The target is a Streptomyces protein containing an OmpR/PhoB-type domain, a fold typical of bacterial transcription regulators. The site is a mostly helical surface with adjoining loops, mixing hydrophobic and charged side chains.

Target sequence: MLGRVEWTVDGHPRTIGRRRERLLLGLLLLEMGRPLPMDRLIDLLSDEDERPRSRADLYVNVCRLRASLRRGGADGSVRLVRSGSTYTLTGDPQLVDLHRFTQLVDRAQRGTEPQEVSRLASSALAEWRGAVLEDVASERTRRGVATAFDELLISAQLLRVAAEFKLRNYSSLAAELARLTAEHPEHEMLLAFRAATLYECGRRADALRVLSSARARMAARLGLDLSRGLQDLRGAILRDDPVDHHIFRCGALGAA

Starting nanobody sequence: QVQLVETGGGLVQTGGSLRLSCKASGRTSGLNAMGWFRQAPGKERDFVAKISWSGGSTTYADSVKGRFTISRDNASNMVYLLMNNLKPEDTAVYYCAASRSFLGFDFYPDYVDYWGQGTQVTVSS

Folding the sequences together gives this model.
Amino acid sequence: MLGRVEWTVDGHPRTIGRRRERLLLGLLLLEMGRPLPMDRLIDLLSDEDERPRSRADLYVNVCRLRASLRRGGADGSVRLVRSGSTYTLTGDPQLVDLHRFTQLVDRAQRGTEPQEVSRLASSALAEWRGAVLEDVASERTRRGVATAFDELLISAQLLRVAAEFKLRNYSSLAAELARLTAEHPEHEMLLAFRAATLYECGRRADALRVLSSARARMAARLGLDLSRGLQDLRGAILRDDPVDHHIFRCGALGAA
Amino acid sequence: QVQLVETGGGLVQTGGSLRLSCKASGRTSGLNAMGWFRQAPGKERDFVAKISWSGGSTTYADSVKGRFTISRDNASNMVYLLMNNLKPEDTAVYYCAASRSFLGFDFYPDYVDYWGQGTQVTVSS
């Protein structure tokens, strides 16, 4: 579901039902083990500009999904349980790419060895194959969850970047950070790592250009100066001082 | 296990302002959203506002749009609710809320995983 909604049987992808049945499955997988109210499912399954769906429509979708899971051989791995006015999909979260990703990121965040943190973050990023629910979700549904997924993705990328920086793998990291800062031109931690990586590669002038360009862009678009952390990093590069302390002070990964 | 502690409630005159604060502590990794609900006497808890954990996305109830602002301090696990132009109808106990749900809790309080103790806001005529 980090991309297309697919099911794998014996290493081979299988088509599970129609678009609406795959969307229903994706929503249940998002909240696996947690009861989803029928009224919320009906709302999330409704397309924009269509007539409101009923509980009878949901019952048909559930019936078709159960049949599709049985035909696909998935009915031994997951169970779709009704309790009152709720549906719950139960099963092993390790069967779901999103929950594998989340668990790998959580382990990486608790890790102390840079090689292990980089390995775990790389394994998590390998689960990410495209936009969440890419093939089935309406724009409204995708927009409703997109911020949480964007935040997860950037957290995993920062874990890997920080670990690779500690391992002094600057050559490969410089190319990756050029791409990441192009995608996130105002993300201060990514800018900090890019400038620091260029500096550690002996490219001090390039590091300073990254920070000057970011300052100009932030002033023009947001009316902001560089953060104190980025200003201190710039100062350290100008003085030819060590930069490790300044990078790891920016708490972009949140408290734990 | 996450603990949420609210501060900043009190008595204020109509048209006045208050800022509520909520400190999240404990195992806060994996939270997807924080926000505020309120409960007037004899009524259900109503959604007020939410903010994504990173602070990038906000949602407001229609009754508070343009008057209330939710924000988050990225460094401190603090969430704030700035309440301007307060009305007697805003009188309620305000609860901090947090969730690990991807689908959010702006429509459905049953998706709130953690609640604070509540702080009273009273708006006098």

All structures and binding outcomes here come from a predictive model, and none is measured experimentally. Numbering is sequential along each chain, not by an antibody scheme.

In the starting design, the binder's CDR3 loop makes most of the contacts, reaching target residues that include Leu30, Glu31, Arg34 and Phe149, while CDR2 meets target Thr147 and Glu151. Each mutant carries substitutions in the binder and is compared with the parent sequence, the best design so far.

## Mutant 1

The substitutions are p.Gly55His + p.Phe102Leu + p.Tyr108Ile. Gly55, in CDR2, grazes target Glu151. In CDR3, Phe102 lies against target Leu30, Leu98, Phe149 and Leu152 and makes a backbone hydrogen bond to Glu31, while Tyr108 rests on target Pro37.

This mutant is predicted to bind worse and has no reliable pose. Two contacting side chains change shape at once, so the cause cannot be assigned.

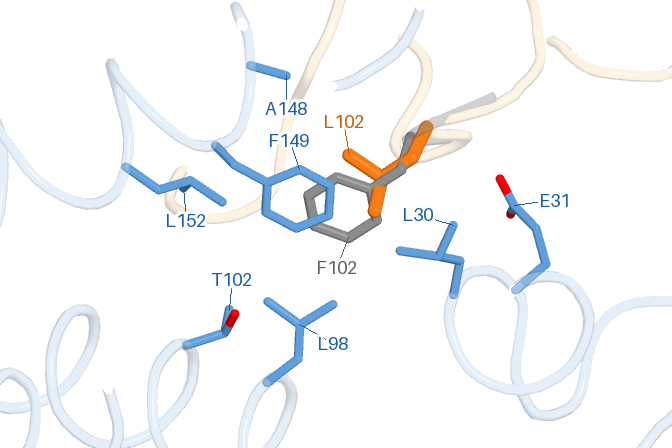
Binder p.Phe102Leu near target Leu30, Glu31 and Phe149, with the old side chain gray, the new one orange and target residues blue. Here and below, any dashes link polar atoms that lie close in one sampled model; the text counts only contacts that most of the models share.

## Mutant 2

In p.Gly56Ser + p.Asp113Arg, the CDR2 glycine only brushes target Glu151, and the CDR3 aspartate forms a salt bridge with target Arg34.

The mutant ranks worse, and the model cannot place it with confidence. Charge reversal is a plausible cause, since it would set arginine against arginine, though the serine may contribute.

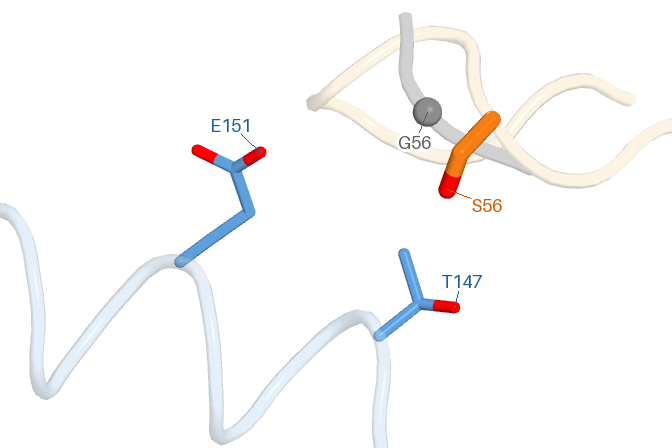
Binder p.Gly56Ser near target Thr147 and Glu151.

## Mutant 3

Both substitutions in p.Phe107Gly + p.Tyr111Lys lie in CDR3. Phe107 has no stable target contact, whereas Tyr111 leans on target Leu36.

The pair is computed to be unfavorable, leaving the pose uncertain. Lysine may be unwelcome near target Arg34 and Arg40, and glycine may loosen the loop.

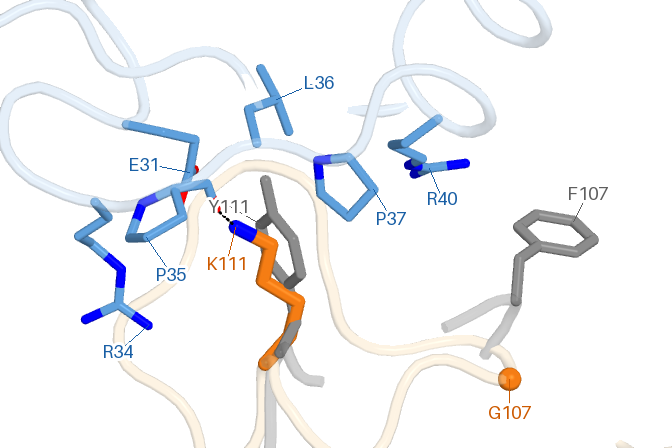
Binder p.Tyr111Lys and p.Phe107Gly near target Arg34, Leu36 and Arg40.

## Mutant 4

With p.Ser54Arg + p.Arg100Lys, the residues replaced are a CDR2 serine resting against target Glu151 and a CDR3 arginine at the fringe of target Arg34.

Predicted binding is about the same, so the parent sequence stays. Binder Arg54 lies against target Leu152, and Lys100 remains marginal. Trading one contact for another may explain the lack of change.

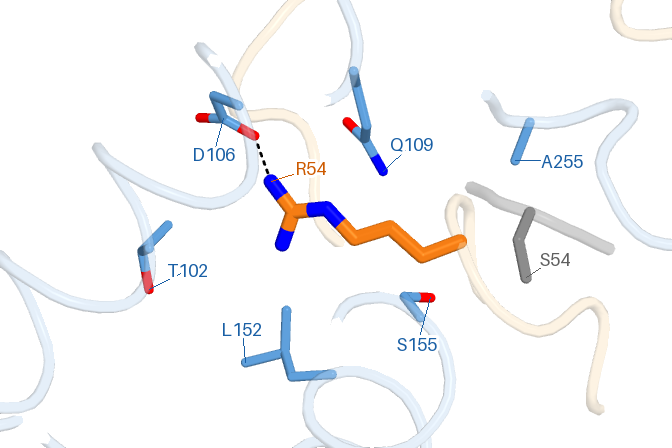
Binder p.Ser54Arg near target Gln109 and Leu152, with the old binder overlaid on the new pose.

## Mutant 5

Next comes p.Gly30Ser + p.Ser99Thr. Gly30, in CDR1, makes no lasting contact, and Ser99, in CDR3, just reaches target Arg34.

The ranking is essentially unchanged, and neither substitution is kept. Ser30 skims target Thr102, and Thr99 has no stable partner. Elsewhere, binder Arg27 gains a salt bridge with target Asp106, Phe102 meets target Ala148, and Leu103 meets target Leu27. Added contacts evidently do not guarantee a better prediction.

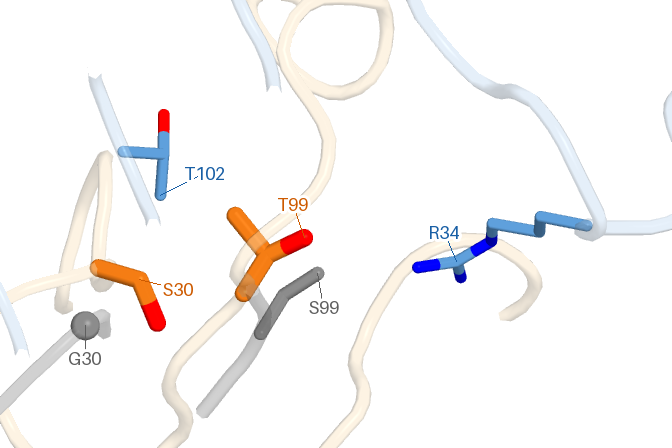
Binder p.Gly30Ser and p.Ser99Thr near target Arg34 and Thr102.

## Mutant 6

In p.Ser99Thr + p.Phe102Asp, the serine is again the one beside target Arg34, and the phenylalanine occupies the hydrophobic patch around target Leu30 and Phe149.

By the model, this mutant is less likely to bind, and no dependable pose emerges. Thr99 is tolerated in mutant 5, so suspicion falls on Asp102, which would put a negative charge among nonpolar groups and near target Glu31.

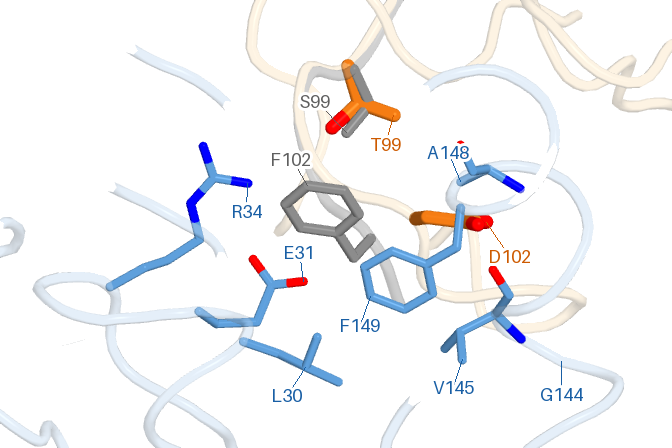
Binder p.Phe102Asp and p.Ser99Thr overlaid on the parent pose, near target Leu30, Glu31, Arg34 and Phe149.

## Mutant 7

This mutant carries p.Ser54Gly + p.Ser101Pro + p.Tyr108Asp. Ser54 touches target Glu151, Ser101 in CDR3 hydrogen-bonds to target Glu31, and Tyr108 covers target Pro37.

It ranks worse and lacks a trustworthy pose. Proline removes a hydrogen-bonding hydroxyl and constrains the backbone, but the lost tyrosine ring or Ser54 contact could also matter.

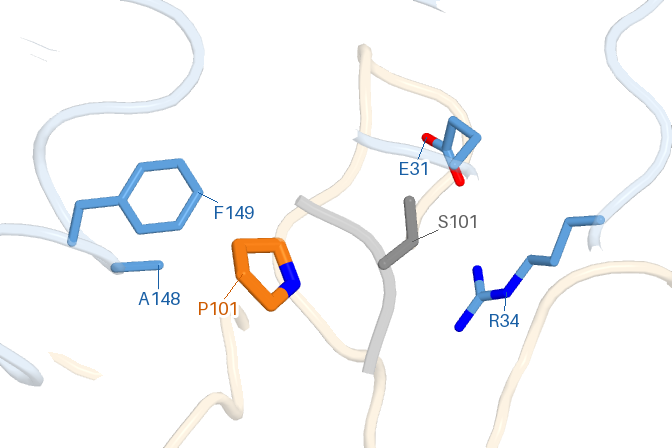
Binder p.Ser101Pro near target Glu31, Arg34 and Phe149.

## Mutant 8

The combination here is p.Trp53Arg + p.Phe102Ala + p.Tyr111Trp. Trp53, in CDR2, has no consistent contact, Phe102 sits by target Leu30 and Phe149, and Tyr111 lies on target Leu36.

Worse binding is predicted, with no well-defined pose. Alanine may be too small for its patch or tryptophan too bulky for its place, and the substitutions cannot be separated.

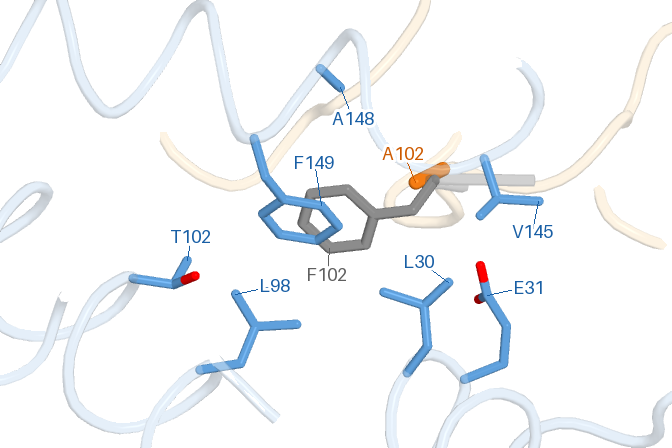
Binder p.Phe102Ala near target Leu30, Val145 and Phe149.

## Mutant 9

In p.Gly30Ser + p.Asp106Leu + p.Tyr111Met, neither binder Gly30 nor the CDR3 residue Asp106 holds a stable contact, while Tyr111 touches target Leu36.

This mutant is predicted to bind far better and becomes the parent sequence. Leu106 nestles against target Arg40 and Leu44. Met111 contacts target Pro37 and Arg40 and makes a backbone hydrogen bond to Arg34. Ser30 still has no partner. Binder Leu103 gains target Leu27 and Leu36, and Phe105 gains target Leu44, while Phe102 lets go of target Leu98 and Leu152.

The likely benefit is a broader nonpolar interface, since even arginine offers a hydrocarbon stem to pack against. Leu106 and Met111 are the probable contributors, but neither is tested alone.

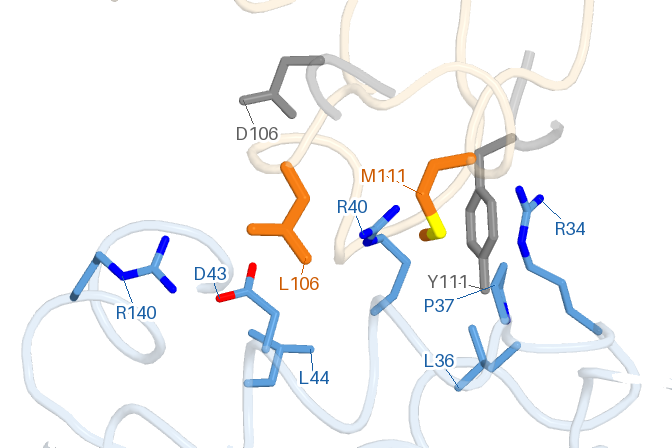
Binder p.Tyr111Met and p.Asp106Leu near target Arg34, Pro37, Arg40 and Leu44.

## Mutant 10

Consider p.Ser52Thr + p.Phe102Tyr + p.Leu103Asp. Ser52, in CDR2, now grazes target Thr147, and Phe102 contacts target Leu30, Ala148 and Phe149. Leu103 sits among target Leu27, Leu30, Glu31, Leu36 and Leu44. Both CDR3 residues hydrogen-bond to Glu31 through their backbones.

The mutant ranks far worse, with its pose unresolved. Burying aspartate among leucines beside a glutamate is probably costly, and the tyrosine hydroxyl may add to the penalty.

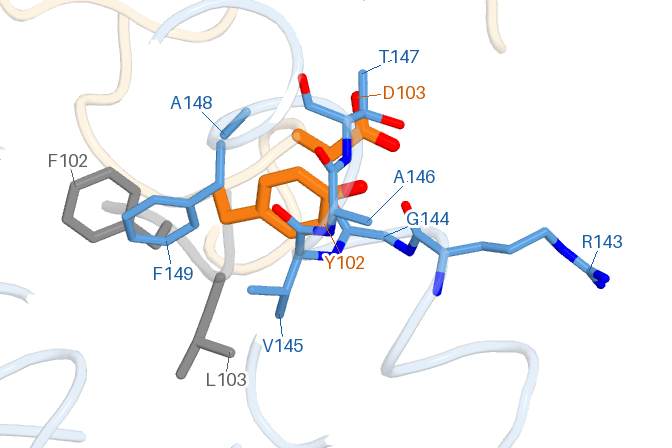
Binder p.Phe102Tyr and p.Leu103Asp overlaid on the parent pose, near target Val145, Ala148 and Phe149.

## Mutant 11

The pair p.Phe102Ile + p.Leu103Phe alters the same CDR3 neighbors, which face target Phe149 and the leucine cluster respectively, and both bond to target Glu31.

It is computed to be highly unfavorable and yields no credible pose. Both residues remain hydrophobic, so shape probably matters: a ring at 103 may crowd the cluster.

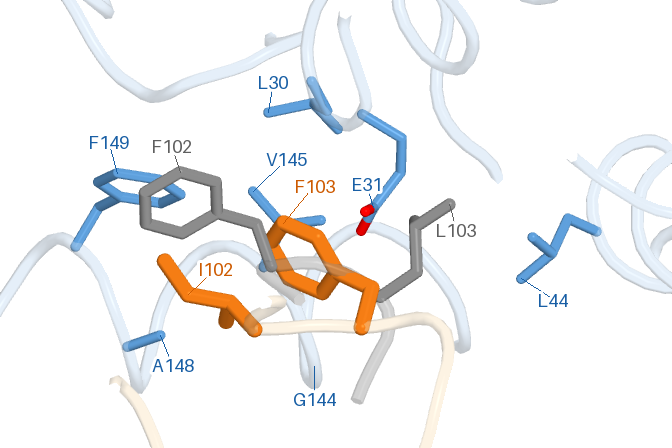
Binder p.Leu103Phe and p.Phe102Ile near target Leu30, Glu31, Leu44 and Phe149.

## Mutant 12

Further along CDR3 lies p.Phe105Gln + p.Leu106Val. Phe105 rests on target Leu44, Thr141 and Gly144, and Leu106 on target Arg40 and Leu44.

The model finds this mutant much less likely to bind and cannot settle on a pose. Glutamine is polar and valine is shorter, so both may uncover the surface around target Leu44.

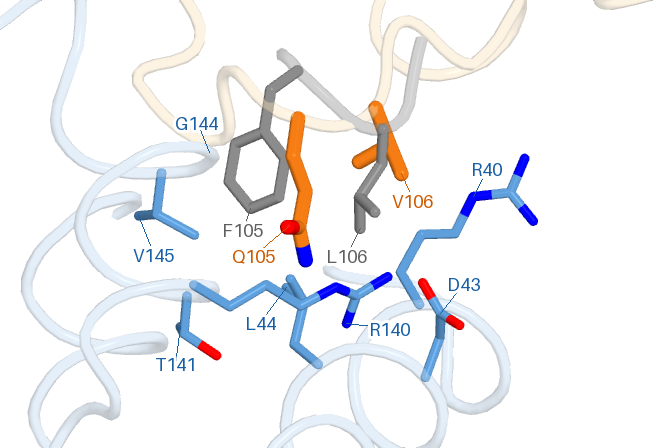
Binder p.Phe105Gln and p.Leu106Val near target Arg40, Leu44 and Thr141.

## Mutant 13

In p.Ser52Asp + p.Leu103Ile + p.Tyr108Trp, Ser52 lightly touches target Thr147, Leu103 fills the leucine cluster, and Tyr108 now lies against target Arg40.

Far worse binding is predicted, without a secure pose. Isoleucine branches closer to the backbone and may fit the cluster poorly. Alternatively, Asp52 may repel target Glu151, or tryptophan may be too large.

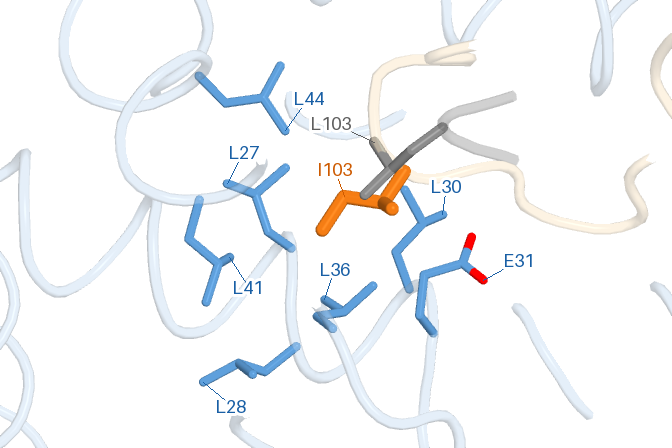
Binder p.Leu103Ile overlaid on the parent pose, near target Leu27, Leu30, Leu36 and Leu44.

## Mutant 14

With p.Ser99Thr + p.Arg100Lys, the serine has no stable contact, and the arginine sits close to the like charge of target Arg34.

The mutant ranks better and becomes the parent sequence. Neither new residue contacts the target consistently. Lysine is still positive, but it no longer lies by Arg34, which may ease repulsion. This is tentative, since each substitution also appears in a mutant with unchanged ranking.

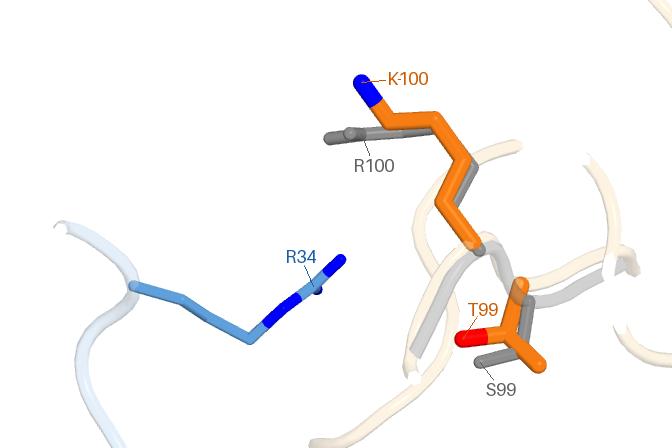
Binder p.Arg100Lys and p.Ser99Thr near target Arg34.

## Mutant 15

In p.Asn32Leu + p.Phe102Val, the CDR1 asparagine brushes target Ala148. Phe102 contacts target Leu30 and Phe149, with its backbone bonded to Glu31.

The pair is computed to be favorable, and both are kept. The pose shifts. Leu32 meets target Leu152, while Val102 fits against target Leu30, Val145, Ala148 and Phe149 and retains the backbone bond. Binder Ser29 gains hydrogen bonds to target Gln109, and Ser52 to target Glu151. Ser54 loses its packing on target Glu151, and Phe105 leaves target Leu44 and Thr141.

Compact valine may let the binder reseat while leucine adds nonpolar contact. Every other replacement at 102, even isoleucine, occurs in a lower-ranking mutant, so valine may depend on this context.

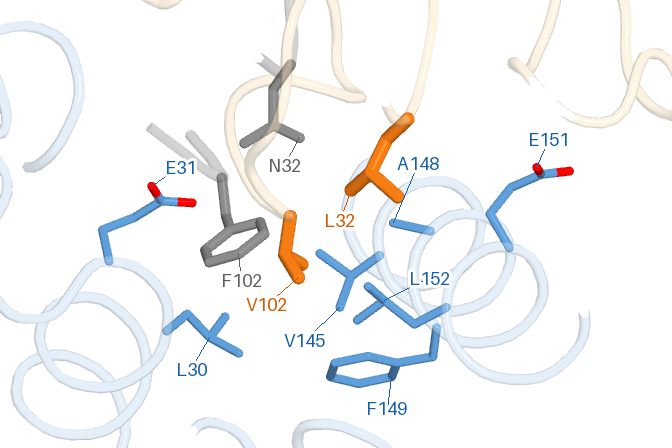
Binder p.Phe102Val and p.Asn32Leu near target Leu30, Val145, Phe149 and Leu152.

## What the predictions favor

Mutant 15 is the best design overall, ranking far better than the start, with a confidently modelled interface. It carries p.Gly30Ser + p.Asn32Leu + p.Ser99Thr + p.Arg100Lys + p.Phe102Val + p.Asp106Leu + p.Tyr111Met.

Final nanobody sequence: QVQLVETGGGLVQTGGSLRLSCKASGRTSSLLAMGWFRQAPGKERDFVAKISWSGGSTTYADSVKGRFTISRDNASNMVYLLMNNLKPEDTAVYYCAATKSVLGFLFYPDMVDYWGQGTQVTVSS

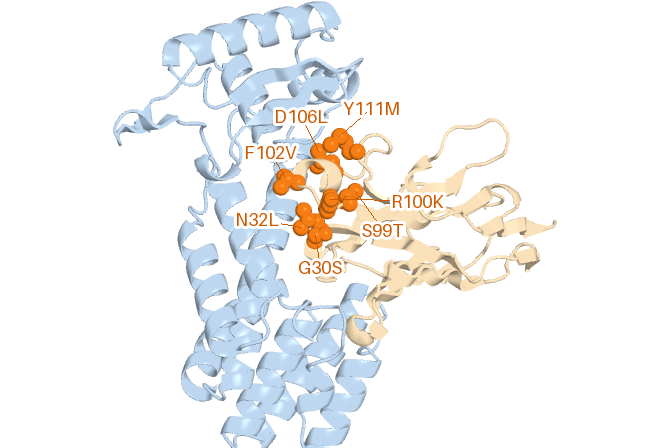
The final complex, with the target pale blue, the binder pale orange and side chains that differ from the start as orange spheres.

The predictions favor a nonpolar CDR3 core. Binder Val102 and Leu103 cover the target surface around Leu27, Leu30 and Phe149, while their backbones and Ser101 hydrogen-bond to target Glu31. Hydrophobic side chains extend this core: Phe105 on target Thr147 and Ala148, Leu106 now on target Gly144, Met111 on target Leu36 and Arg40, and Leu32 on target Leu152.

Complementary polar groups surround it. Binder Asp110 and Asp113 pair with target Arg40 and Arg34, and binder Arg27 with target Asp106. Binder serines 52 and 54 hydrogen-bond to target Glu151, and Ser29 to target Gln109.

The predictions argue against charge at binder 102 or 103, reshaping Leu103, proline at 101, trimming the nonpolar surface at 105 and 106, and positive side chains facing the target's arginines. Since every mutant combines substitutions, these preferences remain inferences.